Student: The target is phosphoglycerate mutase from Paenibacillus, possibly just one domain of it.

Target sequence: MNFREAKLKVYKDIYYSFPDGESTISAQGRAIKTIVKILNEYREKKIVIGTHGDIMTLILNYFNNQFDFEFWESTSMPDIYKLEFKNHELKEVKRLWLE

Starting minibinder: QTIGDNSDPVVVRLPDSGRPDDEPEPPEIDPERLAARIAEAWRRRGVDVSAERLARPFRQAKPGAGVFLNGPVSLSAALRRALRRQ

Co-folded model of the target and the binder:
């Protein structure tokens, strides 16, 4: 199984985990818990949030399931997005990275 | 790239227009220094981007919205280097 096929598998079955890995649903839960804390703590501050792997996609996916494996595959390395929240809901997603 | 290597998000605070008084100052870093540190760390991982391209969205950060950076190197490493005195 190549890397792309393995990644697709964990997006199609969010409870599946490879040996020594973490399931998609578990990783998403940790990311959302952390993001909510950050957004509450820094409500009136300007912040940059660094992510690695597919955590940014999982955060987006939590709020709108159209952000899935195909979105993850479409992101560049590196990439930059602005995510705007209101009342704990995602209001705007804007890509700030241009090639 | 490792399957399931999903490190927790790392936050970096950018400067406000005001300054705190006697309160402990939380760590923050100006957009130019943050961009330079990230560009350097990423270059070592084979990602060649200019610090200016990174700094532009950082300068445009606003309260209520996060600038989400996705890259090959955890921002924690870049933040530790940025906060160390050189």
């Amino acid at each position: 199984m190549n890397f792309r096929e393995a990644k697709l598998k964990v997006y199609k079955d969010i409870y599946y985990s490879f040996p020594d890995g973490e399931s998609t649903i578990s990783a998403q839960g940790r990311a959302i818990k952390t993001i909510v804390k950050i957004l509450n703590e820094y409500r009136e501050k300007k912040i940059v949030i660094g992510t690695h792997g597919d955590i940014m996609t999982l955060i987006l996916n939590y709020f709108n399931n159209q952000f899935d494996f195909e979105f993850w595959e479409s992101t560049s390395m590196p990439d930059i997005y602005k995510l705007e929240f209101k009342n704990h809901e995602l209001k705007e997603v804007k890509r700030l990275w241009l090639e | 790239q490792t399957i399931g290597d999903n490190s927790d998000p790392v936050v970096v605070r950018l400067p406000d227009s005001g300054r705190p008084d006697d309160e402990p100052e939380p760590p923050e870093i100006d957009p130019e220094r943050l961009a330079a540190r990230i560009a350097e760390a990423w270059r070592r991982r084979g990602v060649d981007v200019s610090a200016e391209r990174l700094a532009r969205p950082f300068r445009q950060a606003k309260p209520g919205a996060g600038v989400f950076l996705n890259g090959p190197v955890s921002l924690s490493a870049a933040l530790r280097r940025a906060l160390r005195r050189q």

All structures and binding outcomes here are computed, not measured. What does the binder substitution Pro57Ala do?

Tutor: Predicted affinity rises, making this the running best. Alanine keeps proline's contacts with the target's Ile80 and Leu96, while binder Gln60 and Val67 now reach Leu96 too. Proline strains helices, so replacing it may let this one settle better.

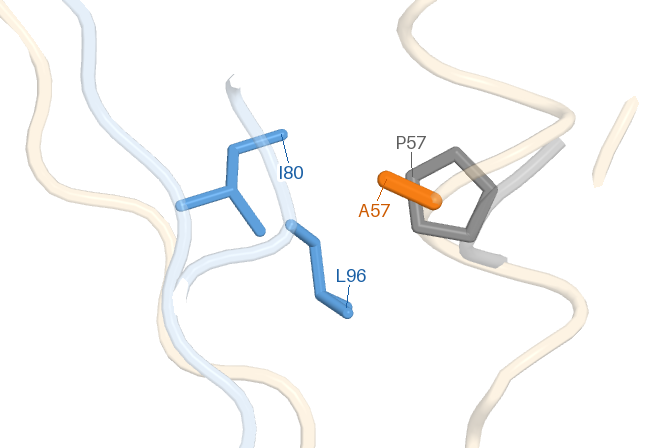
Pro57Ala beside target Ile80 and Leu96, with the old side chain gray, the new one orange and target residues blue. Dashes in these pictures mark polar contacts in a single prediction; the text follows the consensus of the predictions, so the two can differ.

Student: What about Val47Arg, Asn70Val and Gly71Met together?

Tutor: The variant scores level with the running best and is set aside. Arg47 hydrogen-bonds to the backbone of target Met77. Val70 trades a hydrogen bond to target Thr51 for wider packing, and Met71 touches target Gly50. The binder's N-terminal loop loses contacts, perhaps offsetting these gains.

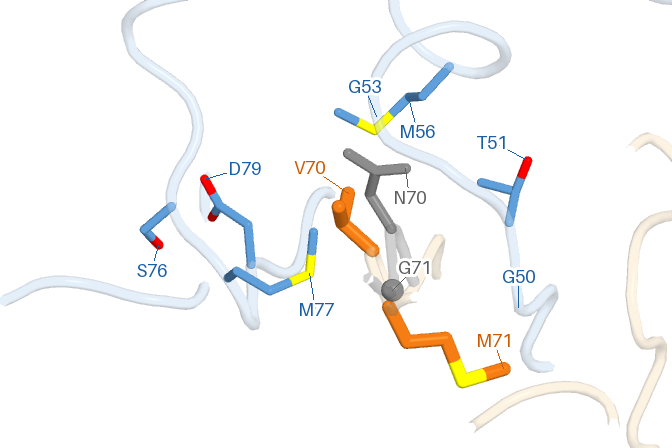
Asn70Val and Gly71Met with target Gly50, Thr51, Met56 and Met77.

Student: And Pro9Leu, in that loop?

Tutor: It is predicted to be tolerated, without gain, so proline stays. Leucine still meets the target's Thr34 and Ile35 and exchanges Ile55 for Ile49, but binder Asn6 and Asp8 lose their polar links to target Arg30.

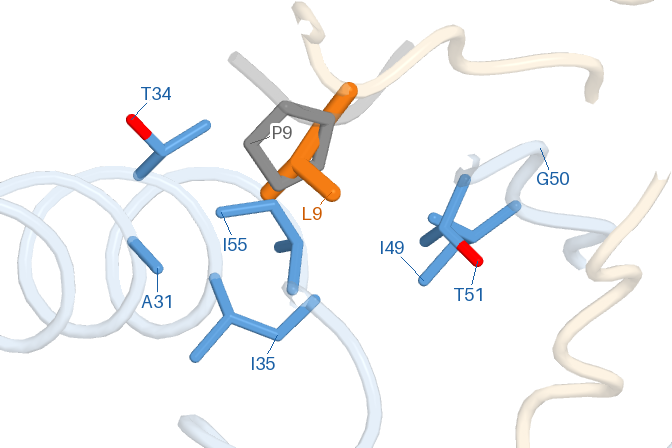
Pro9Leu near target Thr34, Ile35, Ile49 and Ile55.

Student: How does Val11Leu fare?

Tutor: Predicted affinity hardly moves, and valine stays. From the binder's first strand, either side chain rests against target Ile38, Tyr42 and Ile47, so the extra carbon seems to add little.

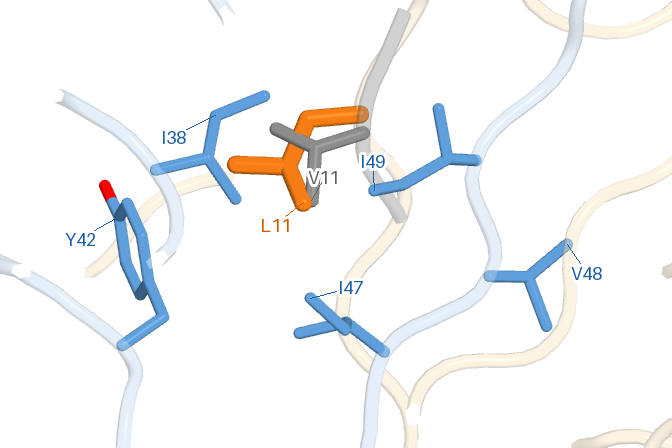
Val11Leu against target Ile38, Tyr42 and Ile47.

Student: What happens with Leu54Gly?

Tutor: It is predicted to be severely damaging and is dropped. Leucine, in the binder's second helix, lies against target Trp97; with glycine, no reliable complex emerges. Losing that hydrophobic contact and loosening the helix could both contribute.

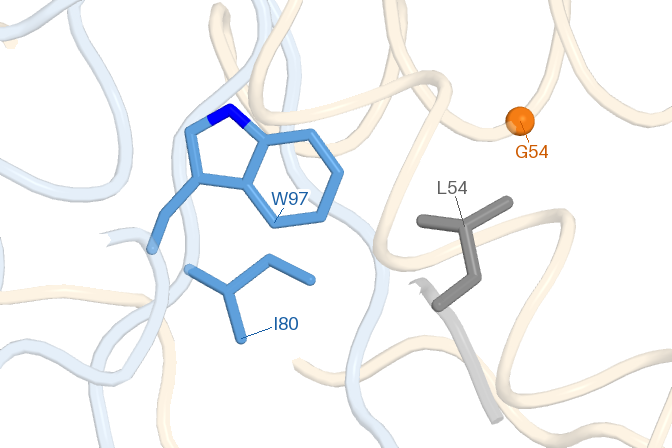
Leu54Gly, overlaid on the earlier design's pose, with target Ile80 and Trp97.

Student: And Gly64Ala?

Tutor: Predicted affinity falls steeply, and the binding arrangement becomes uncertain. Gly64, just before the binder's second strand, forms a backbone hydrogen bond with target Phe85. This loop may need a shape that only glycine adopts easily, so glycine stays.

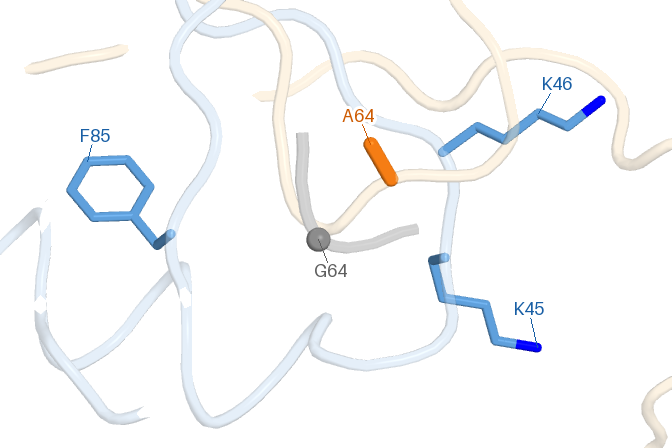
Gly64Ala, overlaid on the earlier design's pose, near target Lys45, Lys46 and Phe85.

Student: What of Arg13Lys, Val49Ala and Leu54Phe?

Tutor: This variant scores far below the running best and is discarded, with no trustworthy placement on the target. Previously, Arg13 lay against target Tyr42 and Lys45, while Val49 and Leu54 both touched target Trp97. Disturbing that hydrophobic patch is plausible, but no substitution can be singled out.

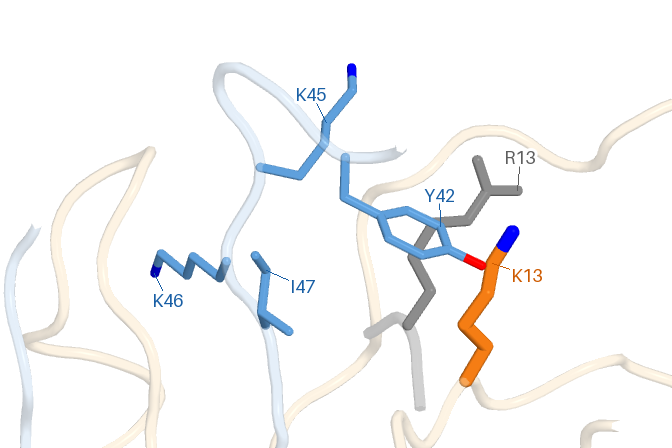
Arg13Lys with target Tyr42, Lys45, Lys46 and Ile47.

Student: Suppose we combine Gly66Leu, Leu69Ile and Gly71Met?

Tutor: Predicted affinity increases greatly, and all three enter the running best. Gly66, in the second strand, offered only a backbone bond to target Leu83. Leucine keeps it and nestles among target Ile35, Leu39, Ile47, Ile49 and Phe85. Ile69 retains its backbone bonds and adds target Pro78, while Met71 keeps its bond to target Thr51. Filling a hydrophobic space is an attractive explanation, but the binder also shifts, and the substitutions share the credit.

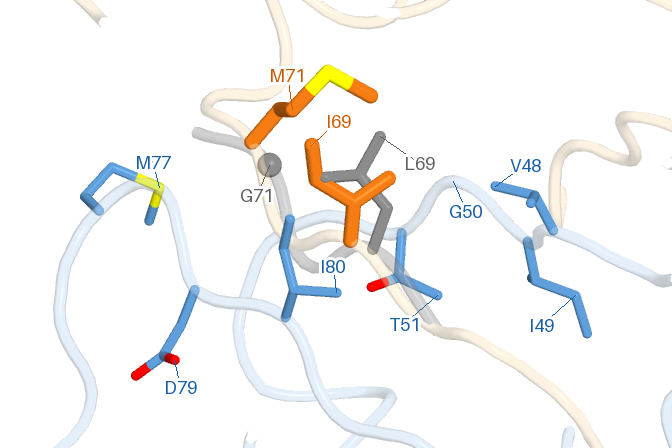
Leu69Ile and Gly71Met with target Ile49, Thr51, Met77 and Ile80.

Student: What about Pro9Leu now, with Asp16Gly and Val73Pro?

Tutor: The combination is predicted to be advantageous and becomes the running best. Position 9 moves from target Lys46 and Val48 to Thr34 and Ile49, and binder Ile3 gains target Lys37, Ile38 and Tyr42. Gly16 gives up aspartate's contact with target His52, which Pro73 touches as valine did. Pro9Leu alone was neutral earlier, so either its context matters or its companions help.

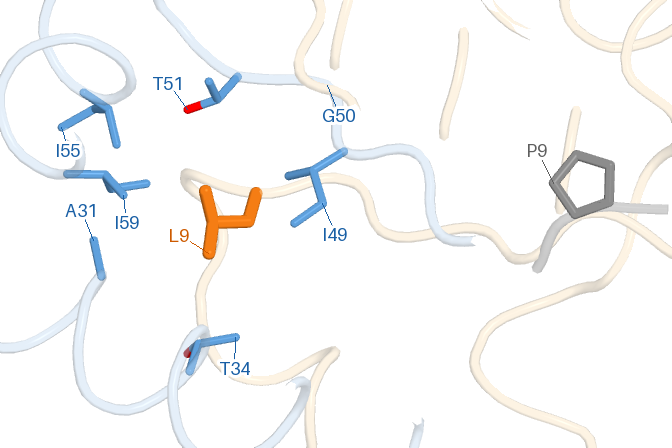
Pro9Leu, with the old binder overlaid on the new pose, near target Thr34 and Ile49.

Student: What does Ala65Val do?

Tutor: It leaves predicted affinity about the same and is not kept. Both residues lie against target Lys82 and Glu84, charged neighbours that probably offer little reward for extra hydrophobic bulk.

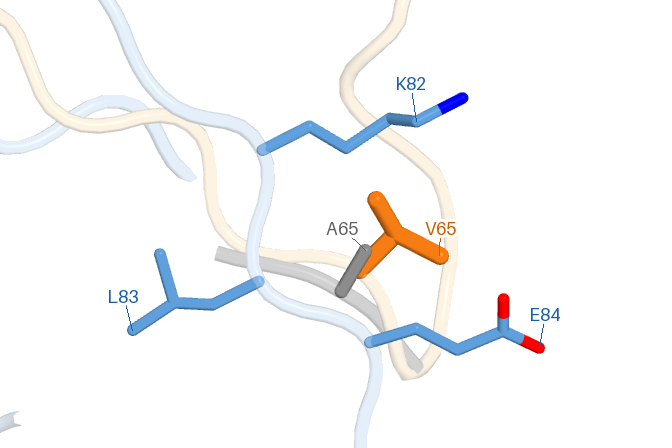
Ala65Val beside target Lys82, Leu83 and Glu84.

Student: And Val12Ala, Arg56Lys and Pro63Leu?

Tutor: Predicted affinity decreases sharply, so the running best stands. Ala12 keeps its backbone bond to target Val48 but loses valine's packing there. Position 56 has no lasting target contact either way, and Leu63 adds target Lys45 alongside Glu44. The lost packing or a loop loosened without proline could be responsible.

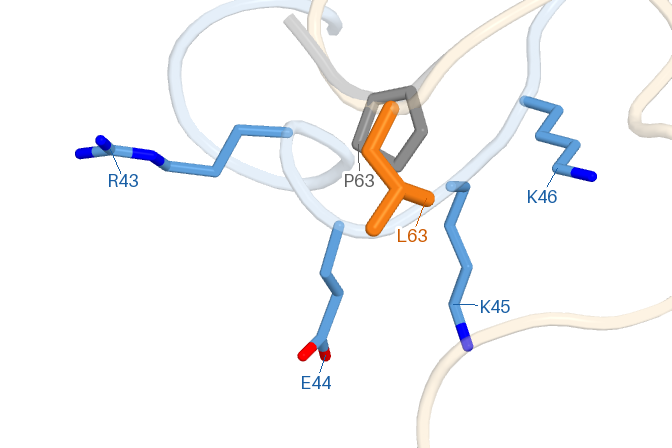
Pro63Leu near target Arg43, Glu44, Lys45 and Lys46.

Student: How about Leu9Gln, Asp21Glu and Val49Tyr?

Tutor: They are predicted to be highly damaging together and are dropped. Polar Gln9 leaves target Thr34 and Ile49, and Glu21 loses aspartate's salt bridge to target Lys45 despite keeping the charge. Tyr49 holds target Trp97 and bonds to Leu96's backbone, but abandons Pro78. The binder also shifts, which further obscures the cause.

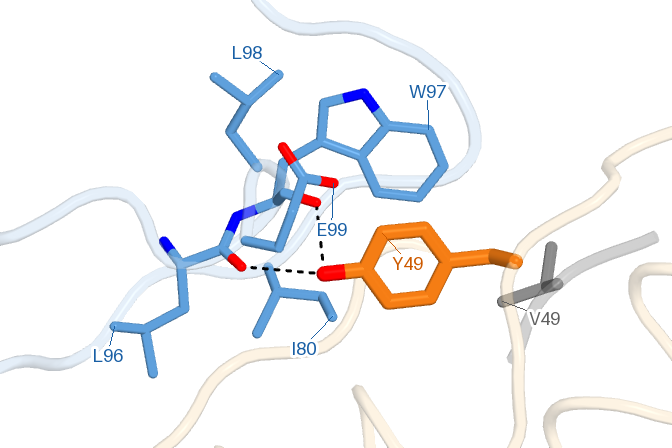
Val49Tyr, with the old binder overlaid on the new pose, near target Leu96 and Trp97.

Student: What follows from Arg13Met, Gln60His and Met71Tyr?

Tutor: Predicted affinity falls a long way, and none is kept. Met13 removes a like-charge pairing with target Lys45, His60 still touches target Leu96, and Tyr71 adds target Gly50. These changes look harmless. Binder Ile3, Val11 and Ser17 lose contacts, but the size of the fall remains unexplained.

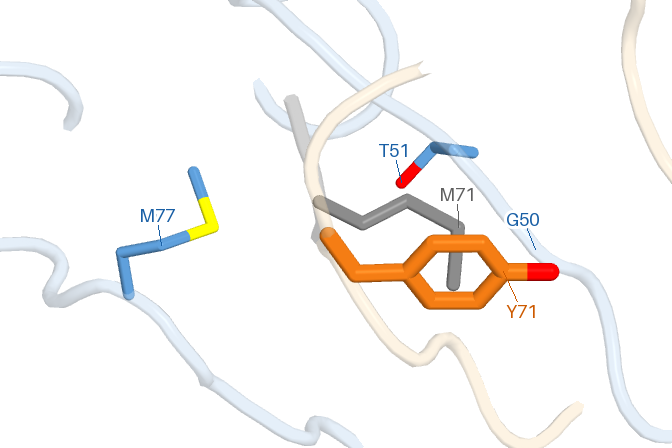
Met71Tyr with target Gly50, Thr51 and Met77.

Student: And Gly18Asn?

Tutor: It scores about even with the running best, which stays. This loop glycine only grazes target Glu44 and Lys45, and asparagine finds no consistent partner, suggesting a peripheral position.

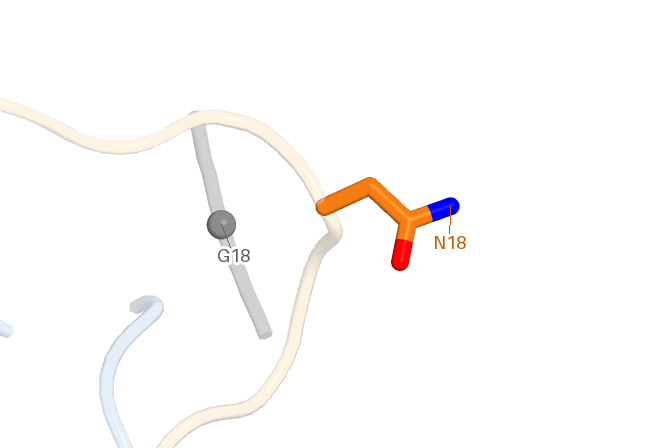
Gly18Asn, with the old binder overlaid on the new pose and no target residue close enough to draw.

Student: What about Asp21Tyr, Lys62Trp and Ile69Met?

Tutor: Predicted affinity decreases heavily, so they are discarded. Tyr21 forfeits the salt bridge to target Lys45. Trp62 forfeits another, to target Glu84, and rests on Lys46 instead. Met69 keeps its backbone bonds but swaps target Pro78 for Val48. Losing the charge pairs may be costly, though their effect isn't isolated.

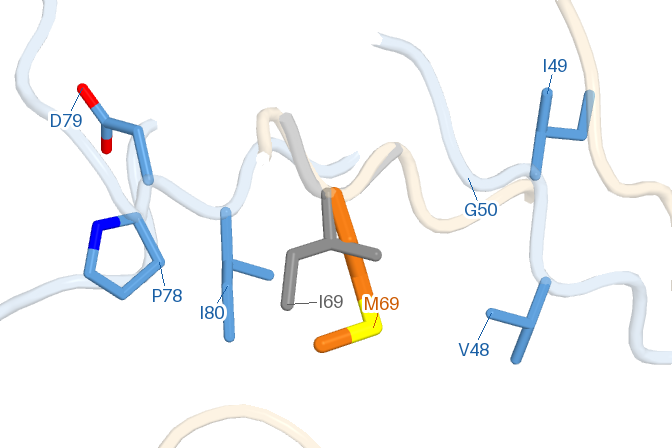
Ile69Met among target Val48, Ile49, Pro78 and Ile80.

Student: And Gln1Val, Val12Phe and Asp21Ala?

Tutor: The variant scores below the running best and is not adopted. Val1 loses a backbone hydrogen bond to target Lys37, while Phe12 preserves both bonding and packing with target Val48. Ala21 cannot form the salt bridge to target Lys45. Every replacement of Asp21 accompanies a decline, though always alongside other substitutions.

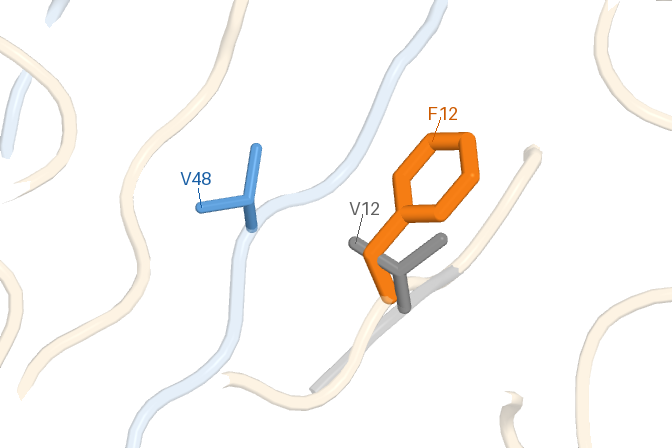
Val12Phe against target Val48.

Student: Which design is best overall, and what does this target want?

Tutor: The best carries Pro9Leu, Asp16Gly, Pro57Ala, Gly66Leu, Leu69Ile, Gly71Met and Val73Pro. It scores far above the start, with a confidently modelled interface.

Final sequence: QTIGDNSDLVVVRLPGSGRPDDEPEPPEIDPERLAARIAEAWRRRGVDVSAERLARAFRQAKPGALVFINMPPSLSAALRRALRRQ

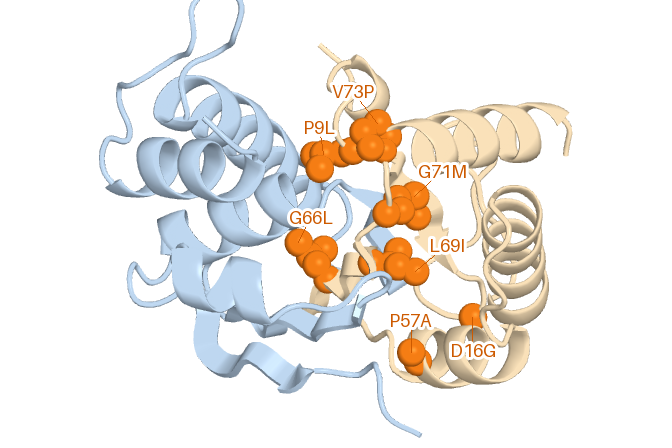
The final complex, with the target pale blue, the binder pale orange and side chains that differ from the start as orange spheres.

Tutor: The predictions favor strand pairing backed by hydrophobic packing. Binder residues 10, 12 and 14 bond to the backbone of target Gly50, Val48 and Lys46, while residues 66 to 71 pair with target strands around Ile49 and Tyr81. Nonpolar side chains suit this core: Leu66 and Phe68 near target Ile35, valine or leucine at 11 against target Ile38, and Ile69 against target Pro78 and Ile80.

Around it, they favor alanine over proline at binder position 57, Val49 and Leu54 on target Trp97, and glycine at 64. More tentatively, they favor nonpolar residues at 9 and 12 larger than alanine, and binder Asp21 and Lys62 facing target Lys45 and Glu84. Extra bulk at 11, 18 or 65 brings no predicted gain. The clearest things to avoid are stripping the side chain from binder position 54 and adding one at 64.